Target, ribosomal RNA large subunit methyltransferase H from Veillonella: MKFSIYCIGKLKEPYLREGVAEFVKRLQPYGGVTITELPESKLGDKPSPSDKQKALYDEGQRLLKYCNPQAFVVLLDVYGKQMSSEELAKRISELEVQGHSEMIFFIGGAFGVSEELRQRAQWKLSISPMTFTHQMVRLVLVEQLYRACKINRNEPYHW

Starting binder, an 88-residue minibinder: HSSASSEELLDELEREIDERQEELYEAFKEYAKQNYGIDIGLSAEEVIRRFENKEYESDGQFVAYILLYHAYDQFKNEKEALRELRRQ

A model of the two together, with the target as the first chain:
């Protein structure tokens, strides 16, 4: 399974970049992961609700344009389904058996995601019961994908 | 301008920062417990020291310490800004 992560904005802290880079490196033997960072929308100091909705729509359309139409699409959403690492690993394995070769994970920005992007997502996944920042969600996601690969190959994961 | 004194407003802002920091710390501790089986009984200061010195023995500790370090770093500038206002 190839993993693709699409997210809004950059990792601002060096230790977050280091943490994400380590698990990206570790994922290489398992099919790898690519991370695509899209620019944050610039709304000025006092965006109206309609300014926010337009920014979300534009972000969603950019993400959908880059989306491989055959990929299985997952949205990271705090109200999504929480899964154990074992459940996530099982679901990934089931998708491979069903003939999927790519999973795309979307991480929205500070204003959330467009309704069009929500409707395109085939799963809505929660990796935390709390609102993590989109930068923290990125780190947690790459680690969880690595752990799922280890579980699916019956390899030890070092806690 | 509100009728609250400047000191009362600064006290309220500090409580709000502390509450957000505590929520984030508890979220990260709960995440480490549920996902790595790690019960972090260390102080924030000890976690920060261990992370900066690369004193972690597992991938779970590595991620947990990064998350807790980020929580510390995220609120550090806000708390310093309040200390400067109190000195004026």
């Amino acid at each position: 399974m190839k993993f693709s992560i699409y997210c809004i904005g950059k990792l601002k802290e060096p230790y977050l970049r280091e943490g994400v880079a380590e698990f990206v490196k570790r994922l290489q033997p398992y099919g790898g992961v690519t991370i695509t960072e899209l620019p944050e929308s610039k709304l000025g100091d006092k965006p109206s609700p309609s300014d926010k909705q337009k920014a979300l729509y534009d972000e969603g359309q950019r993400l959908l344009k880059y989306c491989n139409p055959q990929a299985f699409v997952v949205l990271l959403d705090v109200y999504g389904k929480q899964m154990s690492s074992e459940e996530l690993a099982k679901r990934i394995s089931e998708l491979e058996v069903q003939g999927h070769s790519e999973m795309i994970f979307f991480i929205g920005g500070a204003f959330g995601v467009s309704e069009e992007l929500r409707q395109r997502a085939q799963w809505k996944l929660s990796i935390s019961p709390m609102t993590f920042t989109h930068q923290m969600v990125r780190l947690v996601l790459v680690e969880q994908l690595y752990r799922a690969c280890k579980i699916n190959r019956n390899e030890p994961y070092h806690w | 301008h509100s009728s609250a004194s400047s000191e009362e407003l600064l006290d309220e802002l500090e409580r709000e920062i502390d509450e957000r920091q505590e929520e984030l710390y508890e979220a990260f501790k709960e995440y480490a417990k549920q996902n790595y089986g790690i019960d972090i009984g260390l102080s924030a200061e000890e976690v920060i020291r261990r992370f900066e010195n690369k004193e972690y023995e597992s991938d779970g500790q590595f991620v947990a310490y990064i998350l807790l370090y980020h929580a510390y770093d995220q609120f550090k500038n806000e708390k310093e800004a309040l200390r400067e206002l109190r000195r004026q």

The binder's first and third helices lay across a largely hydrophobic target surface. Phe132, Met136, Leu139 and Val140 formed its middle, with Tyr15, Leu16 and Phe23 alongside and charged Glu13, Arg26, Glu143 and Arg147 around the rim. All structures and outcomes here are model predictions, untested by experiment. Below, mutated residues belong to the binder, and the partners they touch belong to the target.

## Variant 1

Tyr31 to Leu, Gln34 to Arg, Asn35 to Leu and Asp73 to Thr came first. Tyr31 had touched Phe132, Val140 and Gln144, Asn35 had made a backbone hydrogen bond to Arg147, and Asp73 had bonded to Tyr15 while lying near Glu13. Gln34 had no steady partner.

Predicted binding was improved, and this became the parent sequence. Leu31 packed against Ile127 and Phe132, Leu35 met Gln144 and Ser85, and Arg34 hydrogen-bonded to Gln82 and the backbone of Met83 and Ile127. Thr73 lost contact, but probably relieved repulsion from Glu13.

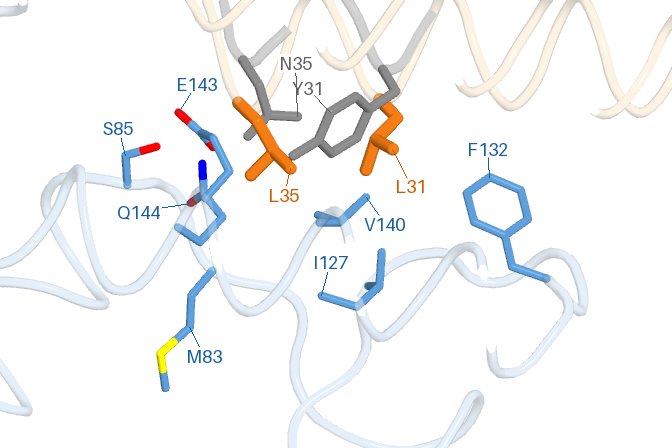
Tyr31 to Leu and Asn35 to Leu near Ile127, Phe132 and Gln144, with old side chains gray, new ones orange and target residues blue. Each close-up shows one of several predicted models, with close polar atoms joined by dashes; the text counts only contacts that most of the models share.

## Variant 2

The mutations were Arg34 to Glu, Phe51 to Trp, Asp59 to Asn and Phe62 to Arg. Besides Arg34's hydrogen bonds, the parent had Phe51 on Tyr15, Asp59 salt-bridged to Arg26, and Phe62 against Gly19 and Phe23.

Predicted affinity was lower. Trp51 kept Tyr15, but Glu34 lost the hydrogen bonds, Asn59 offered Arg26 only a neutral partner, and Arg62 left Phe23 to sit near Arg26, plausibly adding repulsion.

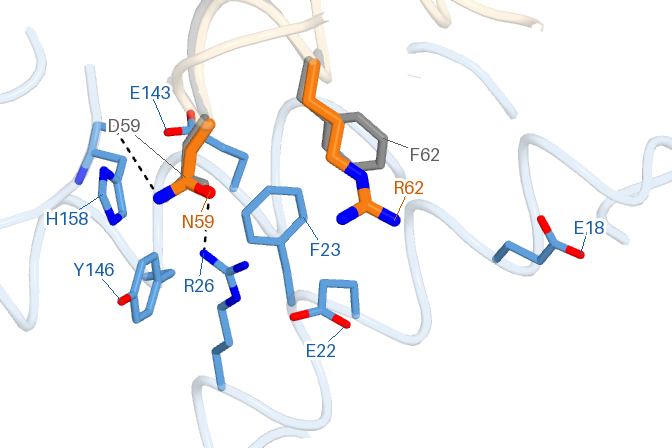
Asp59 to Asn and Phe62 to Arg beside Glu22, Phe23 and Arg26.

## Variant 3

Tyr36 to Phe, Phe62 to His and Tyr69 to Lys altered three aromatics. Tyr36 had hydrogen-bonded to Glu143 and leaned on Arg147, Phe62 had covered Gly19 and Phe23, and Tyr69 had touched Tyr15.

This variant was expected to be a weaker binder. Lys69 still reached Tyr15, so the likelier costs were Phe36, with no hydroxyl for Glu143, and His62, with no steady contact.

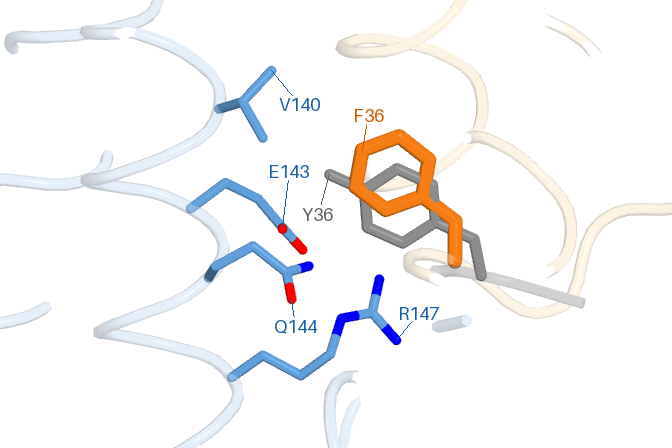
Tyr36 to Phe near Glu143 and Arg147.

## Variant 4

Glu7 to Leu and Phe28 to Ile accompanied Phe62 to Tyr and His70 to Tyr. Glu7 had no steady partner, Phe28 now only grazed Phe132, Phe62 lay on Gly19 and Phe23, and His70 touched Tyr15, Leu16 and Met136.

The set was predicted to boost binding and became the parent sequence. Ile28 packed on Phe132 and Met136, while Tyr70 extended to Glu13 and Thr133 and hydrogen-bonded to Gln135. These better-fitting side chains probably mattered most, since positions 7 and 62 gained no partners.

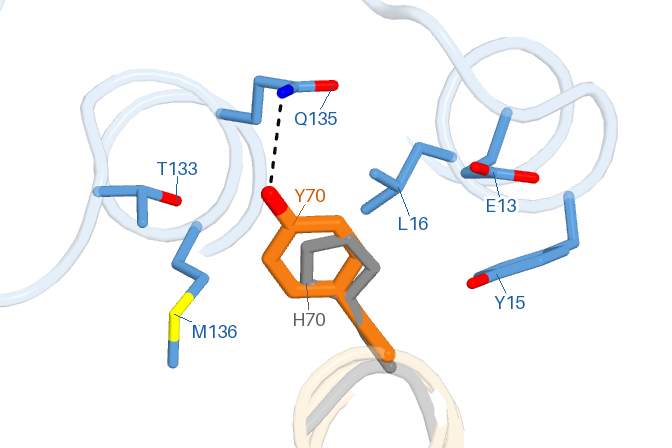
His70 to Tyr among Tyr15, Leu16, Gln135 and Met136.

## Variant 5

Next came Glu23 to Asp, Ile28 to Arg and Tyr62 to Phe. The old residues had rested, respectively, on Met130, on Phe132 and Met136, and on Gly19 and Phe23.

Predicted binding was sharply reduced. Phe62 kept its partners, but the shorter Asp23 lost Met130. Arg28 still touched Phe132 and Met136, probably at the price of placing a charge against hydrophobic surface.

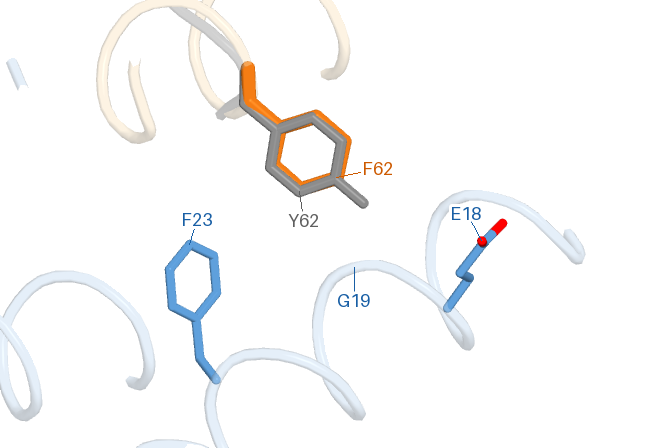
Tyr62 to Phe beside Gly19 and Phe23.

## Variant 6

This variant combined Glu23 to Tyr, Ala27 to Lys, Ile28 to Leu and Leu67 to Tyr. The first three had collectively covered Met130, Phe132 and Met136; Leu67 had sat on Met136, Leu139 and Val140.

Predicted affinity was much lower. Tyr23 kept Met130, but Lys27 lost Phe132, Leu28 lost Met136 and Tyr67 lost Leu139. Bulkier residues at 27 and 67 may have disturbed a close fit.

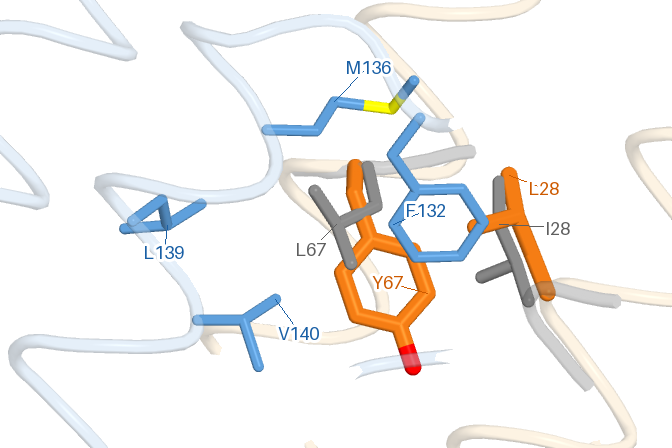
Leu67 to Tyr and Ile28 to Leu against Phe132, Met136, Leu139 and Val140.

## Variant 7

Arg34 to Tyr, Val63 to Ala, Leu67 to Asp and Tyr69 to Glu were tried together. Arg34 had bonded to target backbone, Val63 had touched Phe23, Leu139 and Glu143, Leu67 the hydrophobic middle, and Tyr69 Tyr15.

The combination was predicted to diminish binding greatly, and no reliable bound arrangement emerged. There were no new contacts to interpret, though burying a carboxylate at 67 would probably be costly.

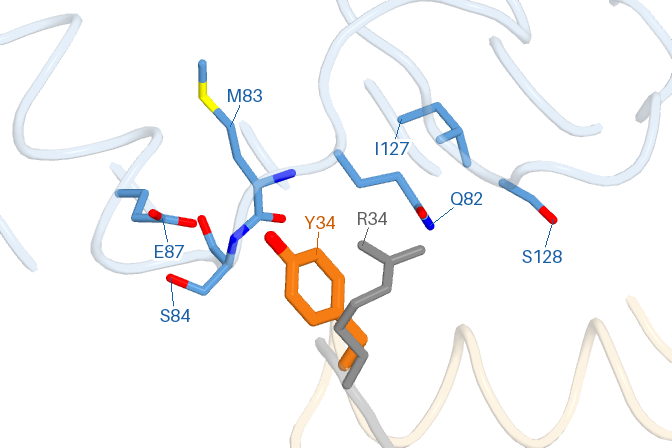
Arg34 to Tyr near Gln82, Met83 and Ile127, superimposed on the parent's pose.

## Variant 8

The mutations were Leu31 to Tyr, Asp59 to Tyr, Gly60 to Asp and Leu67 to Ile. Leu31 had touched Ile127, Phe132 and Val140, Asp59 had paired with Arg26, Gly60 had brushed Arg147, and Leu67 had covered Met136, Leu139 and Val140.

Predicted binding was reduced, although both tyrosines spread over more surface. Asp60 paired with Arg147 but approached the like-charged Glu143. Ile67 lost Leu139 and Val140, and binder Ala27 lost its packing, suggesting that rim gains did not repay central losses.

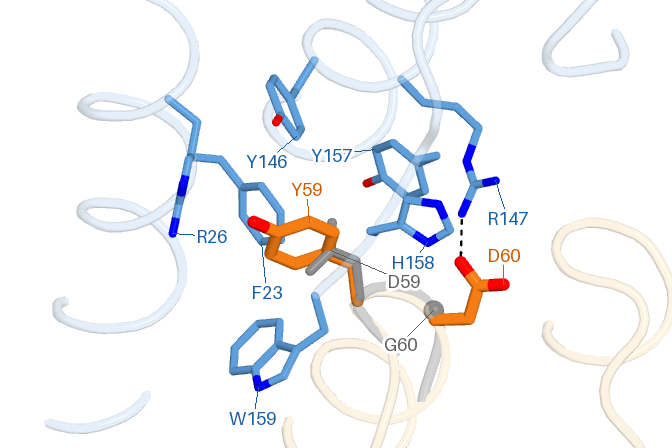
Asp59 to Tyr and Gly60 to Asp near Arg26, Arg147 and Trp159.

## Variant 9

Glu23 to Ile and Leu35 to Tyr joined Glu57 to Asp and Asp59 to Gln. Glu23 had touched Met130, Leu35 Ser84, Ser85 and Gln144, and Asp59 Phe23, Arg26, His158 and Trp159. Glu57 had no steady partner.

Predicted binding was essentially unchanged, and the parent stayed. Ile23 kept Met130, Tyr35 reached Val140 and the Ile127 backbone, and Gln59 hydrogen-bonded to Arg26, Tyr157 and His158, perhaps offsetting the lost salt bridge.

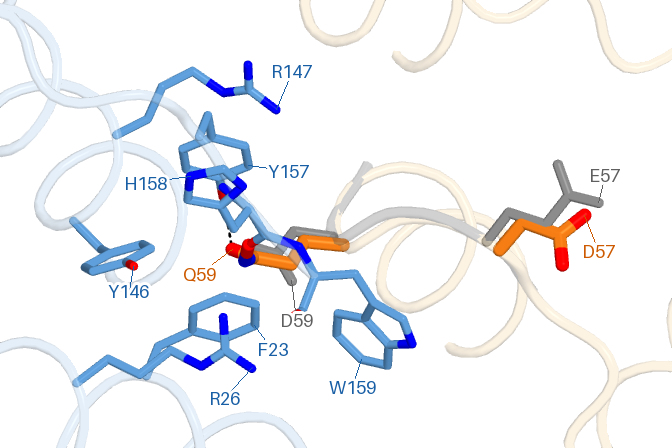
Asp59 to Gln and Glu57 to Asp near Arg26, Tyr157 and Trp159.

## Variant 10

Here the changes were Arg20 to Lys, Glu23 to Asp, Ile28 to Arg and Tyr36 to Asp. Arg20 had grazed Met130 and Glu23 packed on it, Ile28 had covered Phe132 and Met136, and Tyr36 had bonded to Glu143.

The result was expected to be a far weaker binder. Asp36 gained a salt bridge to Arg147 but lost Glu143, and Arg28 lost Phe132. Asp23 and Arg28 also occurred in variant 5, casting suspicion on that pair without separating them.

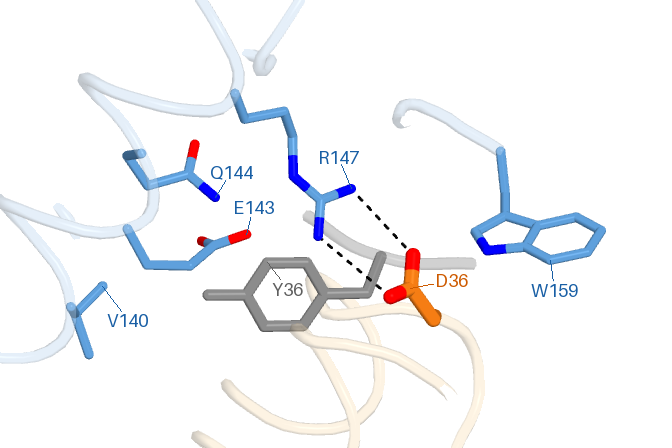
Tyr36 to Asp near Glu143 and Arg147.

## Variant 11

Leu13 to Ile, Leu24 to Gln and Tyr69 to Lys followed. Leu13 had no steady partner, Leu24 had touched Phe132, and Tyr69 Tyr15.

Predicted affinity was higher, making this the parent sequence. Gln24 shifted to Met136, Lys69 kept Tyr15, and Ile13 remained out of contact. Lysine might suit nearby Glu13, but the contacts do not really explain the gain.

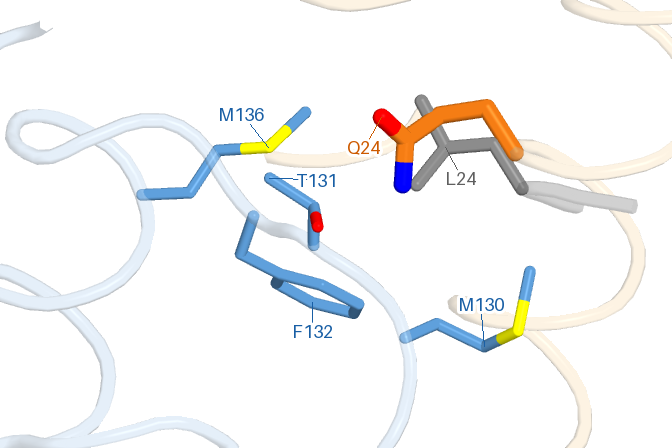
Leu24 to Gln near Phe132 and Met136.

## Variant 12

This set comprised Arg34 to Leu, Leu35 to Phe, Tyr36 to Arg and Tyr70 to Arg. The first three had engaged Ile127, Gln144, and Glu143 with Arg147, respectively; Tyr70 had spanned the patch around Leu16 and Gln135.

Predicted binding was greatly reduced, with no trustworthy placement on the target. Losing both tyrosines' packing and hydrogen bonds is a plausible cause.

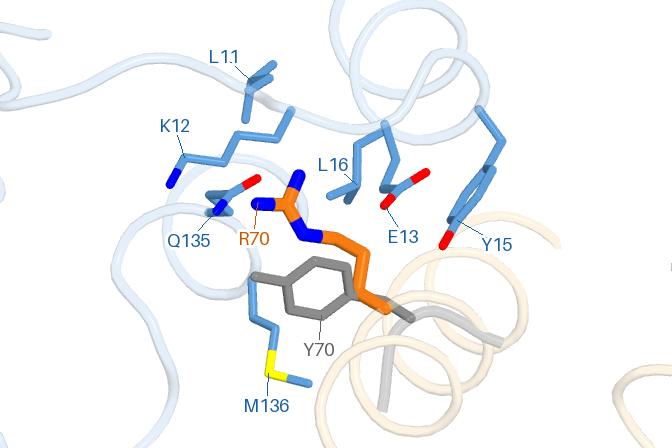
Tyr70 to Arg near Tyr15, Leu16 and Gln135, overlaid on the parent's pose.

## Variant 13

Ala27 to Thr, Arg34 to Glu, Leu35 to Tyr and Tyr70 to Trp came next. Ala27 had touched Met130 and Phe132, Arg34 the Ile127 backbone, and Leu35 Gln144, while Tyr70 had hydrogen-bonded to Gln135.

These mutations were predicted to diminish binding. Tyr35 gained Val140 and a bond to Ile127, but Thr27 lost Met130 and Glu34 its hydrogen bond. Trp70 packed on the same residues without bonding to Gln135, hinting that the hydroxyl mattered.

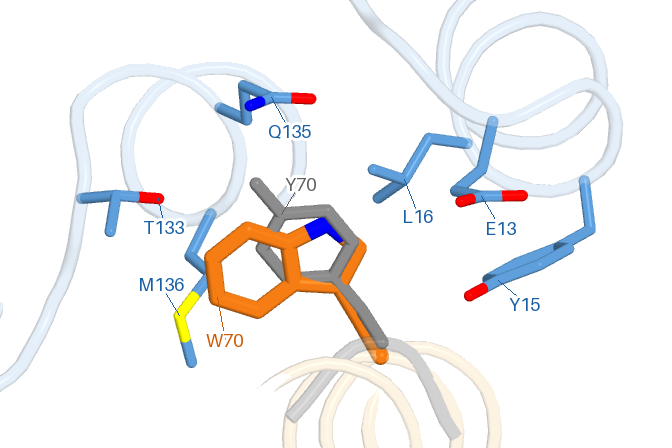
Tyr70 to Trp among Tyr15, Leu16, Gln135 and Met136.

## Variant 14

Ser5 to Ala, Gln61 to Glu, Ala71 to Val and Lys79 to Arg all replaced residues without steady target contacts.

Predicted affinity was about the same, and the parent was retained. Only Val71 reached the target, at Met136, which binder Gln24 left, so one contact may simply have replaced another.

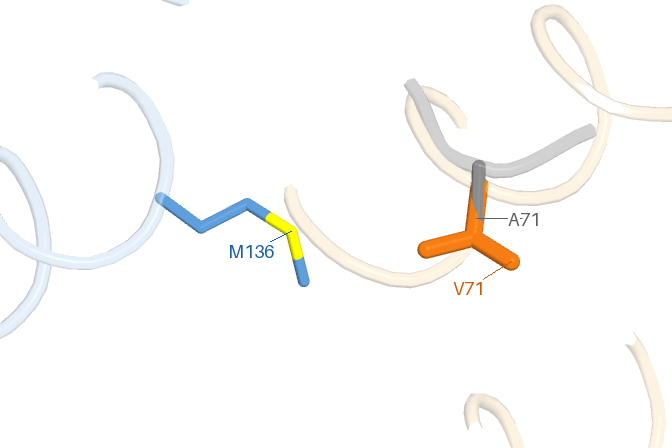
Ala71 to Val beside Met136.

## Variant 15

The mutations were Leu31 to Ile, Tyr36 to Gln, Ile66 to Val and Leu67 to Ile. Leu31 had touched Ile127 and Phe132, Tyr36 Glu143 and Arg147, Ile66 Tyr15, Leu16 and Leu139, and Leu67 Met136, Leu139 and Val140.

Predicted binding was reduced, even though the aliphatic replacements kept their partners. Gln36 still bonded to Glu143 but lacked the ring's packing, which may explain the drop, along with subtler changes in fit.

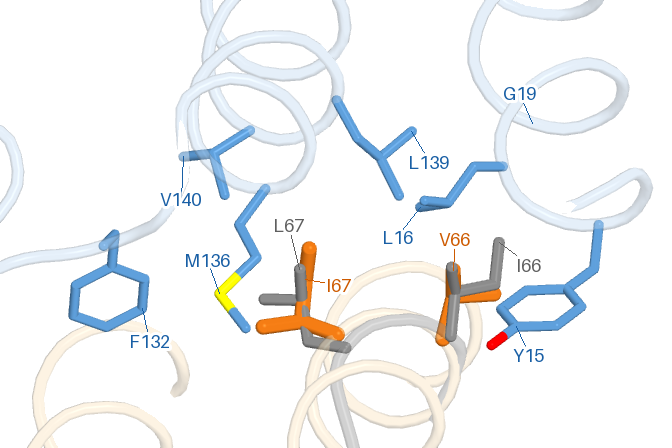
Leu67 to Ile and Ile66 to Val near Leu16, Met136 and Leu139.

## Variant 16

Leu35 to Tyr, Asp59 to Thr, Tyr62 to Arg and Ala71 to Leu were combined. Leu35 had touched Gln144, Asp59 had paired with Arg26, and Tyr62 had covered Gly19 and Phe23. Ala71 had no steady partner.

This was expected to be a weaker binder. Tyr35 added Val140, but Thr59 reduced the salt bridge to a hydrogen bond and Arg62 lost Phe23, probably the main costs.

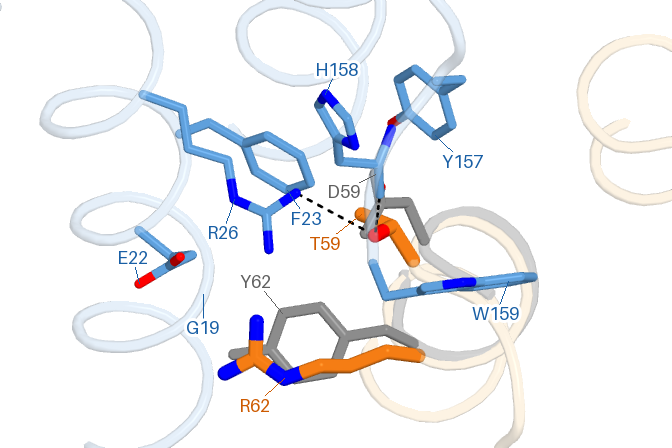
Asp59 to Thr and Tyr62 to Arg near Gly19, Phe23 and Arg26.

## The resulting design

Variant 11 was best overall, carrying the mutations of variants 1 and 4 plus its own. It had a confidently modelled interface and far higher predicted affinity than the start.

Its sequence: HSSASSLELLDEIEREIDERQEEQYEAIKELAKRLYGIDIGLSAEEVIRRFENKEYESDGQYVAYILLKYAYTQFKNEKEALRELRRQ

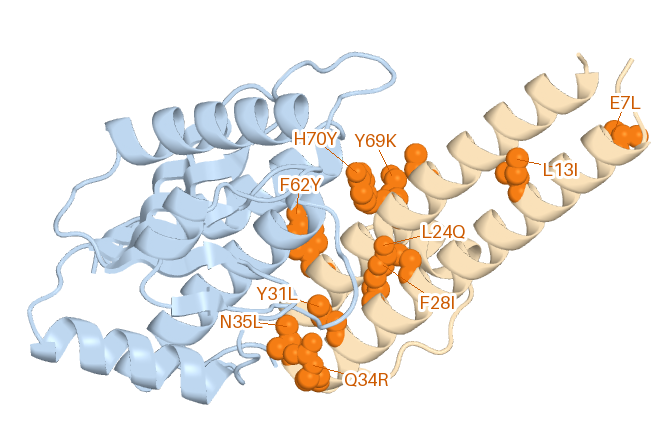
The final complex, target pale blue and binder pale orange, with side chains that differ from the start as orange spheres.

No mutation was tested alone, so individual preferences remain inferences. The predictions favored a compact hydrophobic centre, with binder Ala27, Ile28, Leu31, Val63, Ile66 and Leu67 covering the target's surface around Phe132, Met136 and Leu139. Around it, they favored Phe or Tyr at binder position 62 against Phe23, and tyrosines at 36 and 70 that both packed and hydrogen-bonded, to Glu143 and Gln135. At the rim, Arg34 suited the target's backbone, and Asp59, or possibly Gln, suited Arg26. They argued against charge or extra bulk in the centre, like charges near Arg26, Glu143 or Glu13, and trading central packing for more peripheral contacts.